Researcher: This site on a bacterial histidine kinase mixes nonpolar side chains with arginine, lysine and glutamate, spread over helices and strands. How does an 82-residue minibinder cover the oily parts while accommodating the charges among them?

The target sequence is: MIVEFDRDLQDVLPRYLRGRQEDLGYLQLALTRKDFPSIEKISKRVADTAQKIGMTNLADIAKELVEHSMEHRQEECEAQVVKMRDFLTTVRPKFV

The starting binder is: SKVEVDGIIIDVGVFKIPYDEEHYLLSGYAYFIDENNEMYTVAMPEYIKVKKSENHSDLEKKISNLLLEAAKELLEEVKKNQ

Modeller: Every structure and binding effect here is computed, so however believable, none is a measurement. The binder starts with its second and third strands against a helical face of the target, while N37 and M39 in its fourth strand pair backbones with target F95 and P93. Each variant carries mutations in the parent sequence, meaning the best binder so far.

Researcher: Would the binder be expected to bind better or worse after E38D?

Modeller: Worse, according to the prediction. E38, in the binder's fourth strand, rests against target K94. The shorter aspartate keeps that contact and adds a salt bridge, while binder N36 gains a backbone hydrogen bond to the same lysine. These gains do not explain the decline.

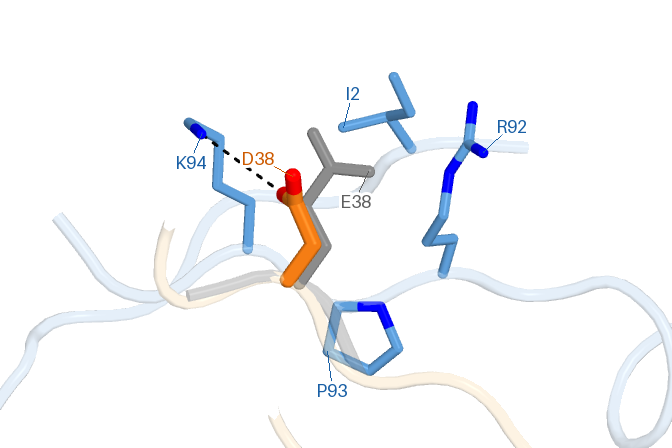
E38D near target I2, R92, P93 and K94, with the old side chain gray, the new one orange and target residues blue. In every panel, a dashed line is a polar contact in that particular model; a bond that most other predictions lack is treated as absent in the text.

Researcher: True or false: the Y29A variant is predicted to bind less tightly than the parent sequence.

Modeller: True, its modelled binding is weaker. Y29, in the binder's third strand, lies against target R18 and hydrogen-bonds to it. Alanine makes no lasting contact, presumably because a methyl group cannot span the gap.

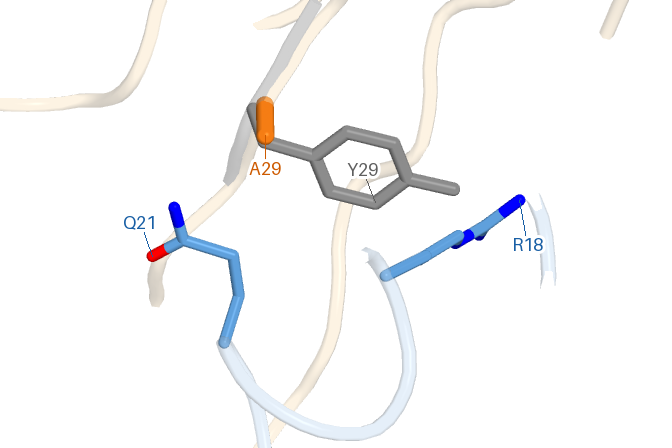
Y29A beside target R18 and Q21.

Researcher: Does Y19L weaken or strengthen predicted binding?

Modeller: It is expected to weaken it. At this second-strand position, both residues touch target L29 and make a backbone hydrogen bond to target R33. Elsewhere, binder Y29 loses its hydrogen bond to target R18, but the local contacts offer no clear cause.

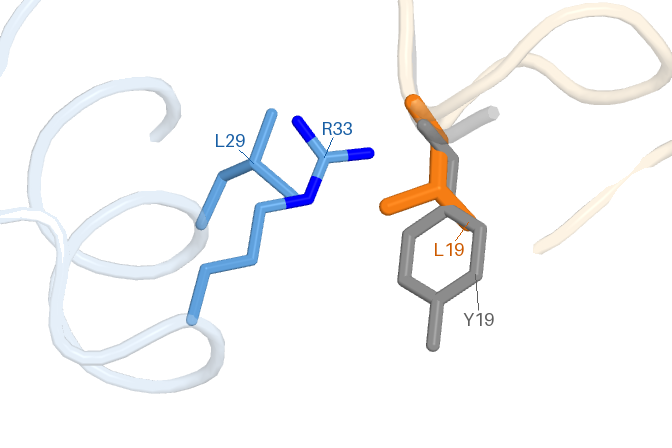
Y19L with target L29 and R33.

Researcher: How does the variant combining F15L, D20E, E38Q and Y47F fare against the target?

Modeller: It is predicted to fare worse. Binder L15 keeps phenylalanine's contact with target E22 but loses Q21. Binder E20 turns a marginal contact with target R33 into a salt bridge, and binder Q38 adds hydrogen bonds to the backbone of target R92 and P93. In a binder loop, F47 touches target L24, G25 and Q28 but lacks the hydroxyl that bonded to the G25 backbone. Binder I17, P18 and Y19 also lose interactions with target G25, Y26 and R33, respectively. The losses may outweigh the gains, though no single mutation can be blamed.

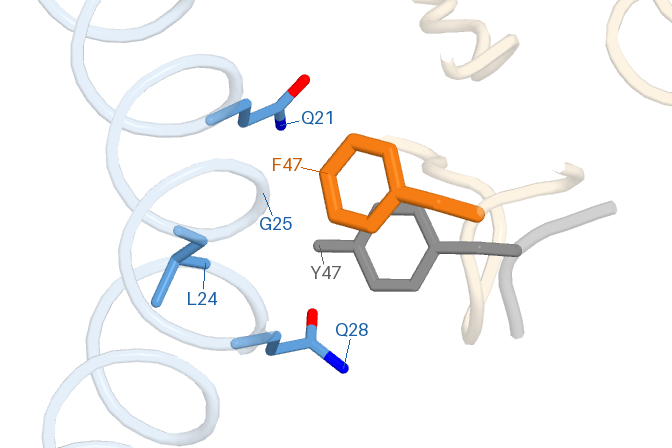
Y47F among target Q21, L24, G25 and Q28.

Researcher: Is Y40Q predicted to be an improvement on the parent sequence?

Modeller: No, it is modelled as a step backward. Y40, in the binder's fourth strand, lies along target R92 and hydrogen-bonds to it, whereas glutamine only grazes it. A broad ring probably gives arginine a better surface than a flexible amide does.

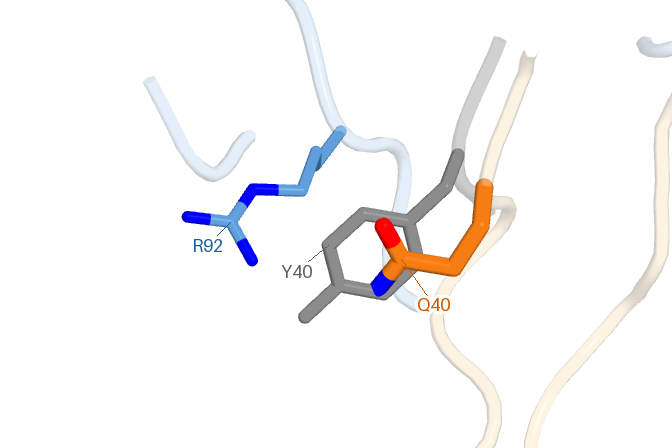
Y40Q next to target R92.

Researcher: I33V would impair recognition of the target. True?

Modeller: True, recognition is expected to suffer. From the third strand, binder I33 reaches both Q10 and F95 of the target. Valine, a carbon smaller, keeps only F95. The lost reach seems to matter, even though binder E38 gains contact with target R92.

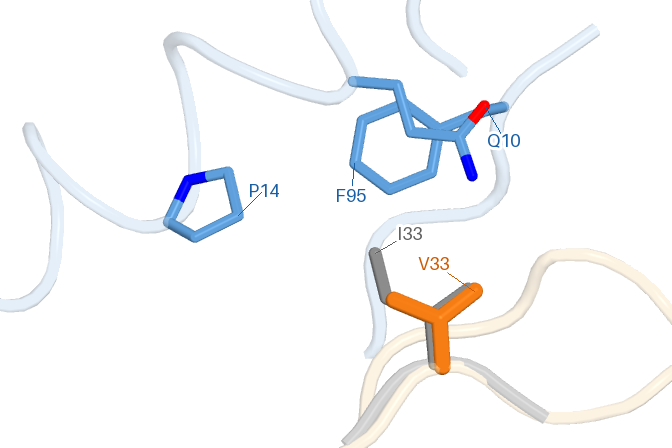
I33V with target Q10, P14 and F95.

Researcher: Would modelled binding be better or worse after F15N, D20V, M39F and Y40R together?

Modeller: Far worse, by prediction. No reliable bound arrangement emerges, so the new contacts are unknown. In the parent sequence, F15 meets target Q21 and E22, and D20 skims target R33. Binder M39 nestles among target P14, L17 and P93, and binder Y40 meets target R92. A rigid ring might fit poorly in place of methionine, and arginine might repel R92, but the effects cannot be separated.

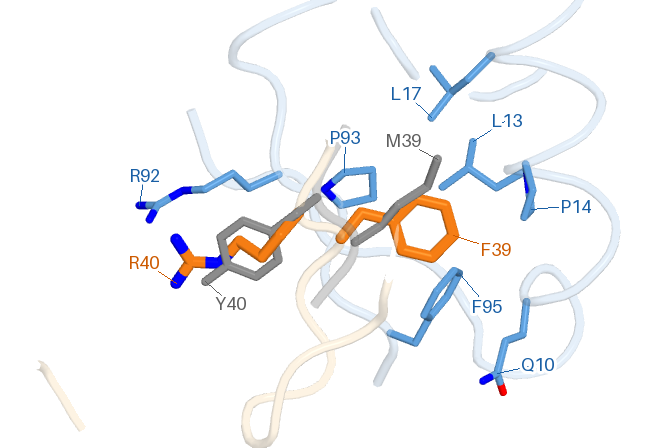
M39F and Y40R with target residues including P14, L17, R92 and P93.

Researcher: True or false: F15H is expected to loosen binding relative to the parent sequence.

Modeller: True, it is predicted to bind less tightly. F15, in the binder's second strand, covers target Q21 and E22, while histidine contacts target R18 instead. Binder Y40 also loses its hydrogen bond to target R92. Glutamine and glutamate have nonpolar stems, which may suit phenylalanine better than a smaller, more polar ring.

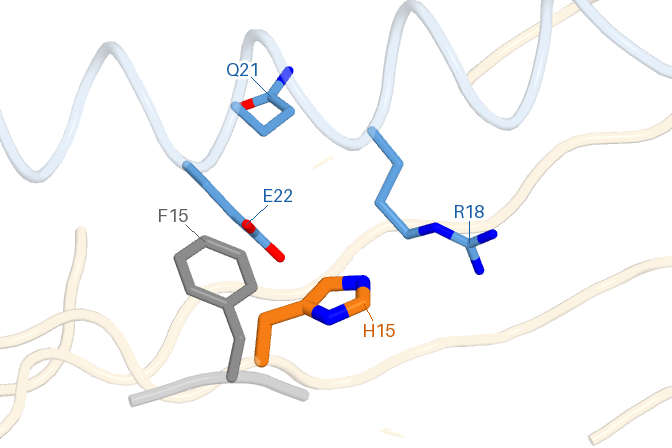
F15H near target R18, Q21 and E22.

Researcher: Should Y40K be expected to weaken or strengthen binding?

Modeller: It weakens computed binding. Lysine still lies against target R92, but it gives up tyrosine's hydrogen bond and brings a positive charge close to the arginine's own. Binder Y29 also loses its hydrogen bond to target R18. Repulsion probably contributes, but since neutral glutamine falls short here too, the shared problem may be the loss of tyrosine's ring and hydroxyl.

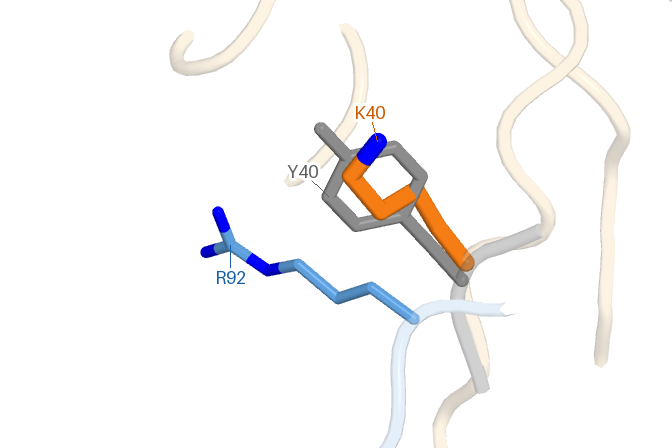
Y40K beside target R92.

Researcher: How does the F15Q variant compare with the parent sequence?

Modeller: It is expected to fare worse. Like histidine, glutamine leaves target Q21 and E22 for R18, and a new hydrogen bond from binder Y47 to the target Q21 backbone does not appear to compensate. The two single mutations together suggest that polar replacements cover this patch poorly.

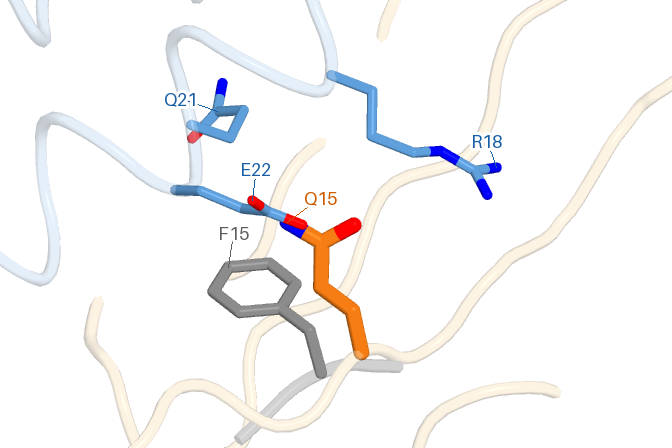
F15Q with target R18, Q21 and E22.

Researcher: Is the variant with F15H, I33L, T41N and A43Y predicted to be an improvement?

Modeller: No, the prediction is a large step backward. Here binder H15 touches and hydrogen-bonds to target E22 but misses Q21, while binder L33 retains isoleucine's contacts with target Q10 and F95. In the fourth strand, position 41 trades faint contacts with target Q21, L88 and T89 for faint ones with L17 and V91. Binder Y43 presses against target Q21, which alanine only brushed.

Elsewhere, binder I17 shifts from target G25 to E22 and binder Y47 bonds to the target Q21 backbone, while binder Y19 and Y29 lose their hydrogen bonds to target R33 and R18. F15H is unfavorable alone, but its share of this larger decline is unknown.

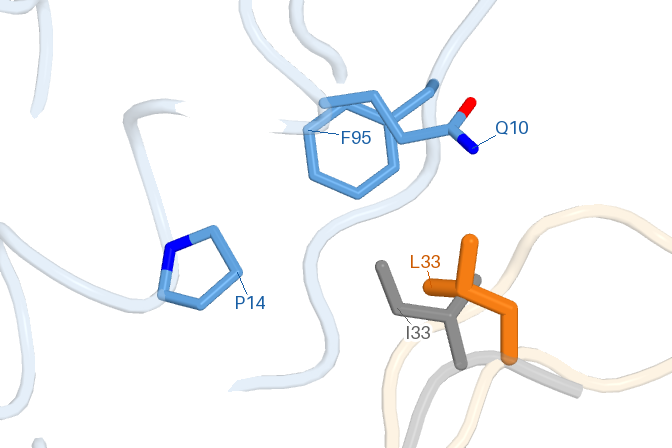
I33L near target Q10, P14 and F95.

Researcher: Y31R would impair recognition of the target. Is that true?

Modeller: True, predicted recognition is severely impaired. Y31, in the binder's third strand, sits against target P14. With arginine there, the binder cannot be placed on the target with any certainty. Aromatic rings often pair well with proline, so the mutation may remove a useful surface while adding positive charge near target R18.

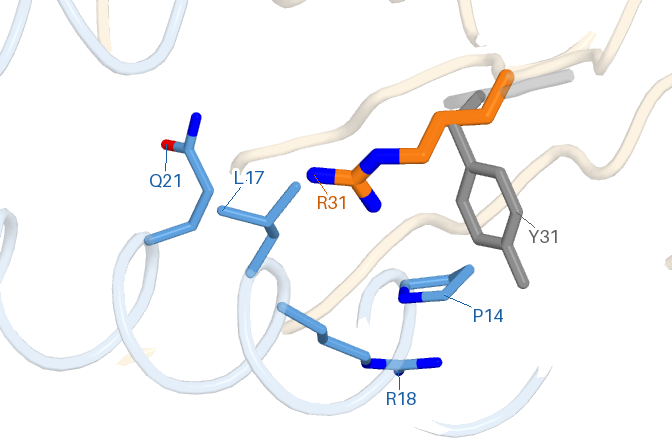
Y31R with target P14, L17, R18 and Q21.

Researcher: Would the binder be expected to bind better or worse after T41S?

Modeller: Better, by prediction, and this variant becomes the parent sequence. Binder T41 lightly brushes target Q21, L88 and T89, whereas serine, which keeps the hydroxyl but lacks the methyl, brushes only L88. Binder Y29 gains contact with target Q21 and loses its hydrogen bond to target R18. A smaller side chain may let its neighbors settle differently, though such faint contacts do not establish the cause.

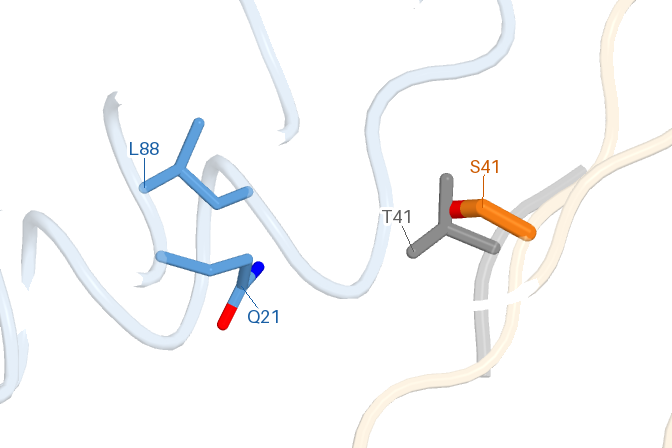
T41S near target Q21 and L88.

Researcher: True or false: adding E38V gives weaker predicted binding than the parent sequence has.

Modeller: False; it is modelled to bind more tightly, so E38V is carried forward with T41S. In the parent sequence containing S41, binder E38 touches target K94 and forms salt bridges with both R92 and K94. Valine gives up those bridges and rests against both side chains.

Exposed salt bridges often yield little net benefit, because the charges are already well solvated by water. Valine may cover the hydrocarbon stems of arginine and lysine, and its branched shape favors a strand. That reading also fits the decline with aspartate, which forms a salt bridge but is poorly suited to strands.

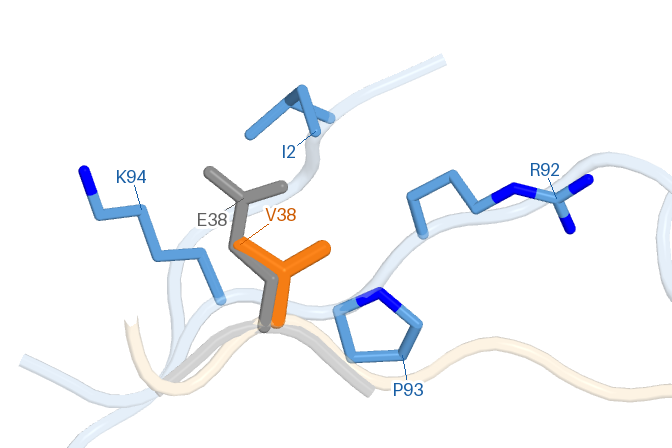
E38V among target I2, R92, P93 and K94.

Researcher: Does Y29D weaken or strengthen modelled binding?

Modeller: It is predicted to weaken it greatly. Binder Y29 now lies against target R18 and Q21. Aspartate instead contacts target R15 and forms salt bridges with R15 and R18, but the binder sits in a different orientation. As with alanine, a short side chain seems unable to replace the surface that tyrosine covers, even when its charge complements the target.

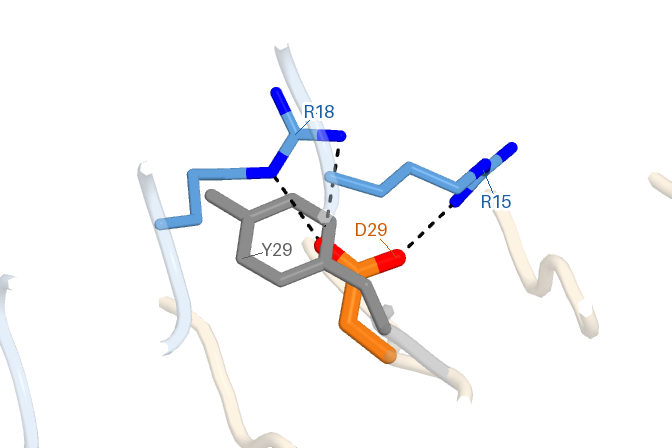
Y29D with target R15 and R18, with the old binder superimposed on the new pose.

Researcher: How does the Y29M variant fare against the target?

Modeller: About equally, by prediction, and the parent sequence keeps its tyrosine. Methionine retains contact with target R18 and exchanges Q21 for L17, while binder F15 also gains contact with R18. A long, nonpolar side chain can apparently do the job without a ring or a hydroxyl. Set beside alanine and aspartate, this suggests that the position mainly needs reach and bulk.

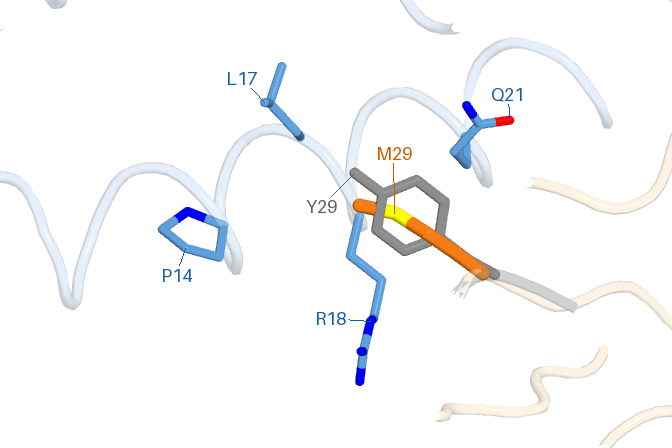
Y29M beside target P14, L17, R18 and Q21.

Researcher: Is the variant combining P18N, Y19A, L66I and E76A predicted to improve on the parent sequence?

Modeller: Yes, it is a predicted improvement, and all four mutations are kept. In the binder's second strand, P18 rests on target Y26, whereas asparagine only skims target Y26 and L29. Binder A19 preserves tyrosine's contact with target L29 and the backbone hydrogen bond to target R33. Positions 66 and 76, in the binder's helix, have no persistent contact with the target before or after.

Elsewhere, binder I17 gains target E22, and binder Y47 gains target L24 and a hydrogen bond to the Q21 backbone. Those additions might account for the benefit, but no one mutation can be credited. Since Y19L alone is unfavorable, it does not follow that smaller is better at position 19.

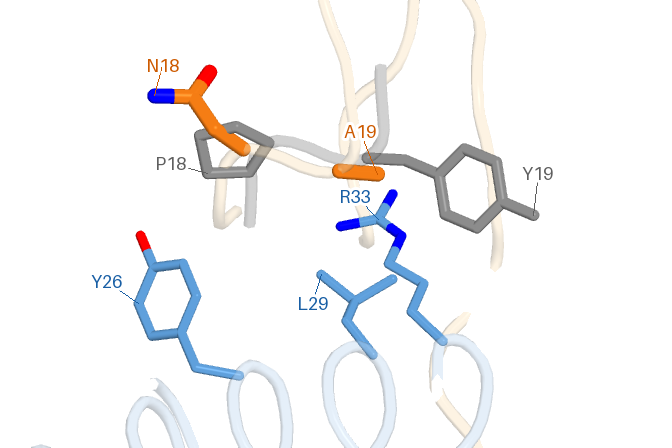
Y19A and P18N with target Y26, L29 and R33.

Researcher: Which design is best overall?

Modeller: It is the one carrying P18N, Y19A, E38V, T41S, L66I and E76A. It is predicted to be far better than the starting binder, and its interface is modelled with confidence.

Its sequence is: SKVEVDGIIIDVGVFKINADEEHYLLSGYAYFIDENNVMYSVAMPEYIKVKKSENHSDLEKKISNILLEAAKELLAEVKKNQ

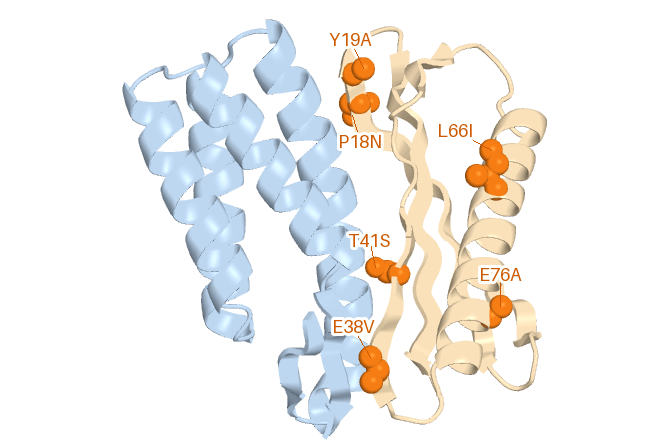
The whole final complex, with the target pale blue, the binder pale orange and the side chains that differ from the start as orange spheres.

Researcher: What does this target want from a binder?

Modeller: The predictions favor backbone pairing supported by uncharged side chains. Binder N37 and M39 pair with target F95 and P93, and the methionine also reaches target P14 and L17. Along that binder strand, they favor valine at 38 against target R92 and K94, tyrosine at 40 against R92, and a small serine at 41.

Against the helical face, they favor binder F15 over target Q21 and E22, tyrosine or methionine at 29 along target R18, Y31 on target P14, and I33 spanning target Q10 and F95. Binder I17, A19, L25 and Y47 extend the interface across target L24, G25, Y26 and L29, although their individual preferences are less certain.

The predictions argue against polar replacements at binder position 15, shorter side chains at 29 or 33, leucine at 19, positive charge at 31 or 40, and glutamine at 40. Despite the target's arginines and lysines, a new salt bridge is no sure gain, and the modelled preference is for covering those side chains with well-fitting, largely nonpolar surfaces.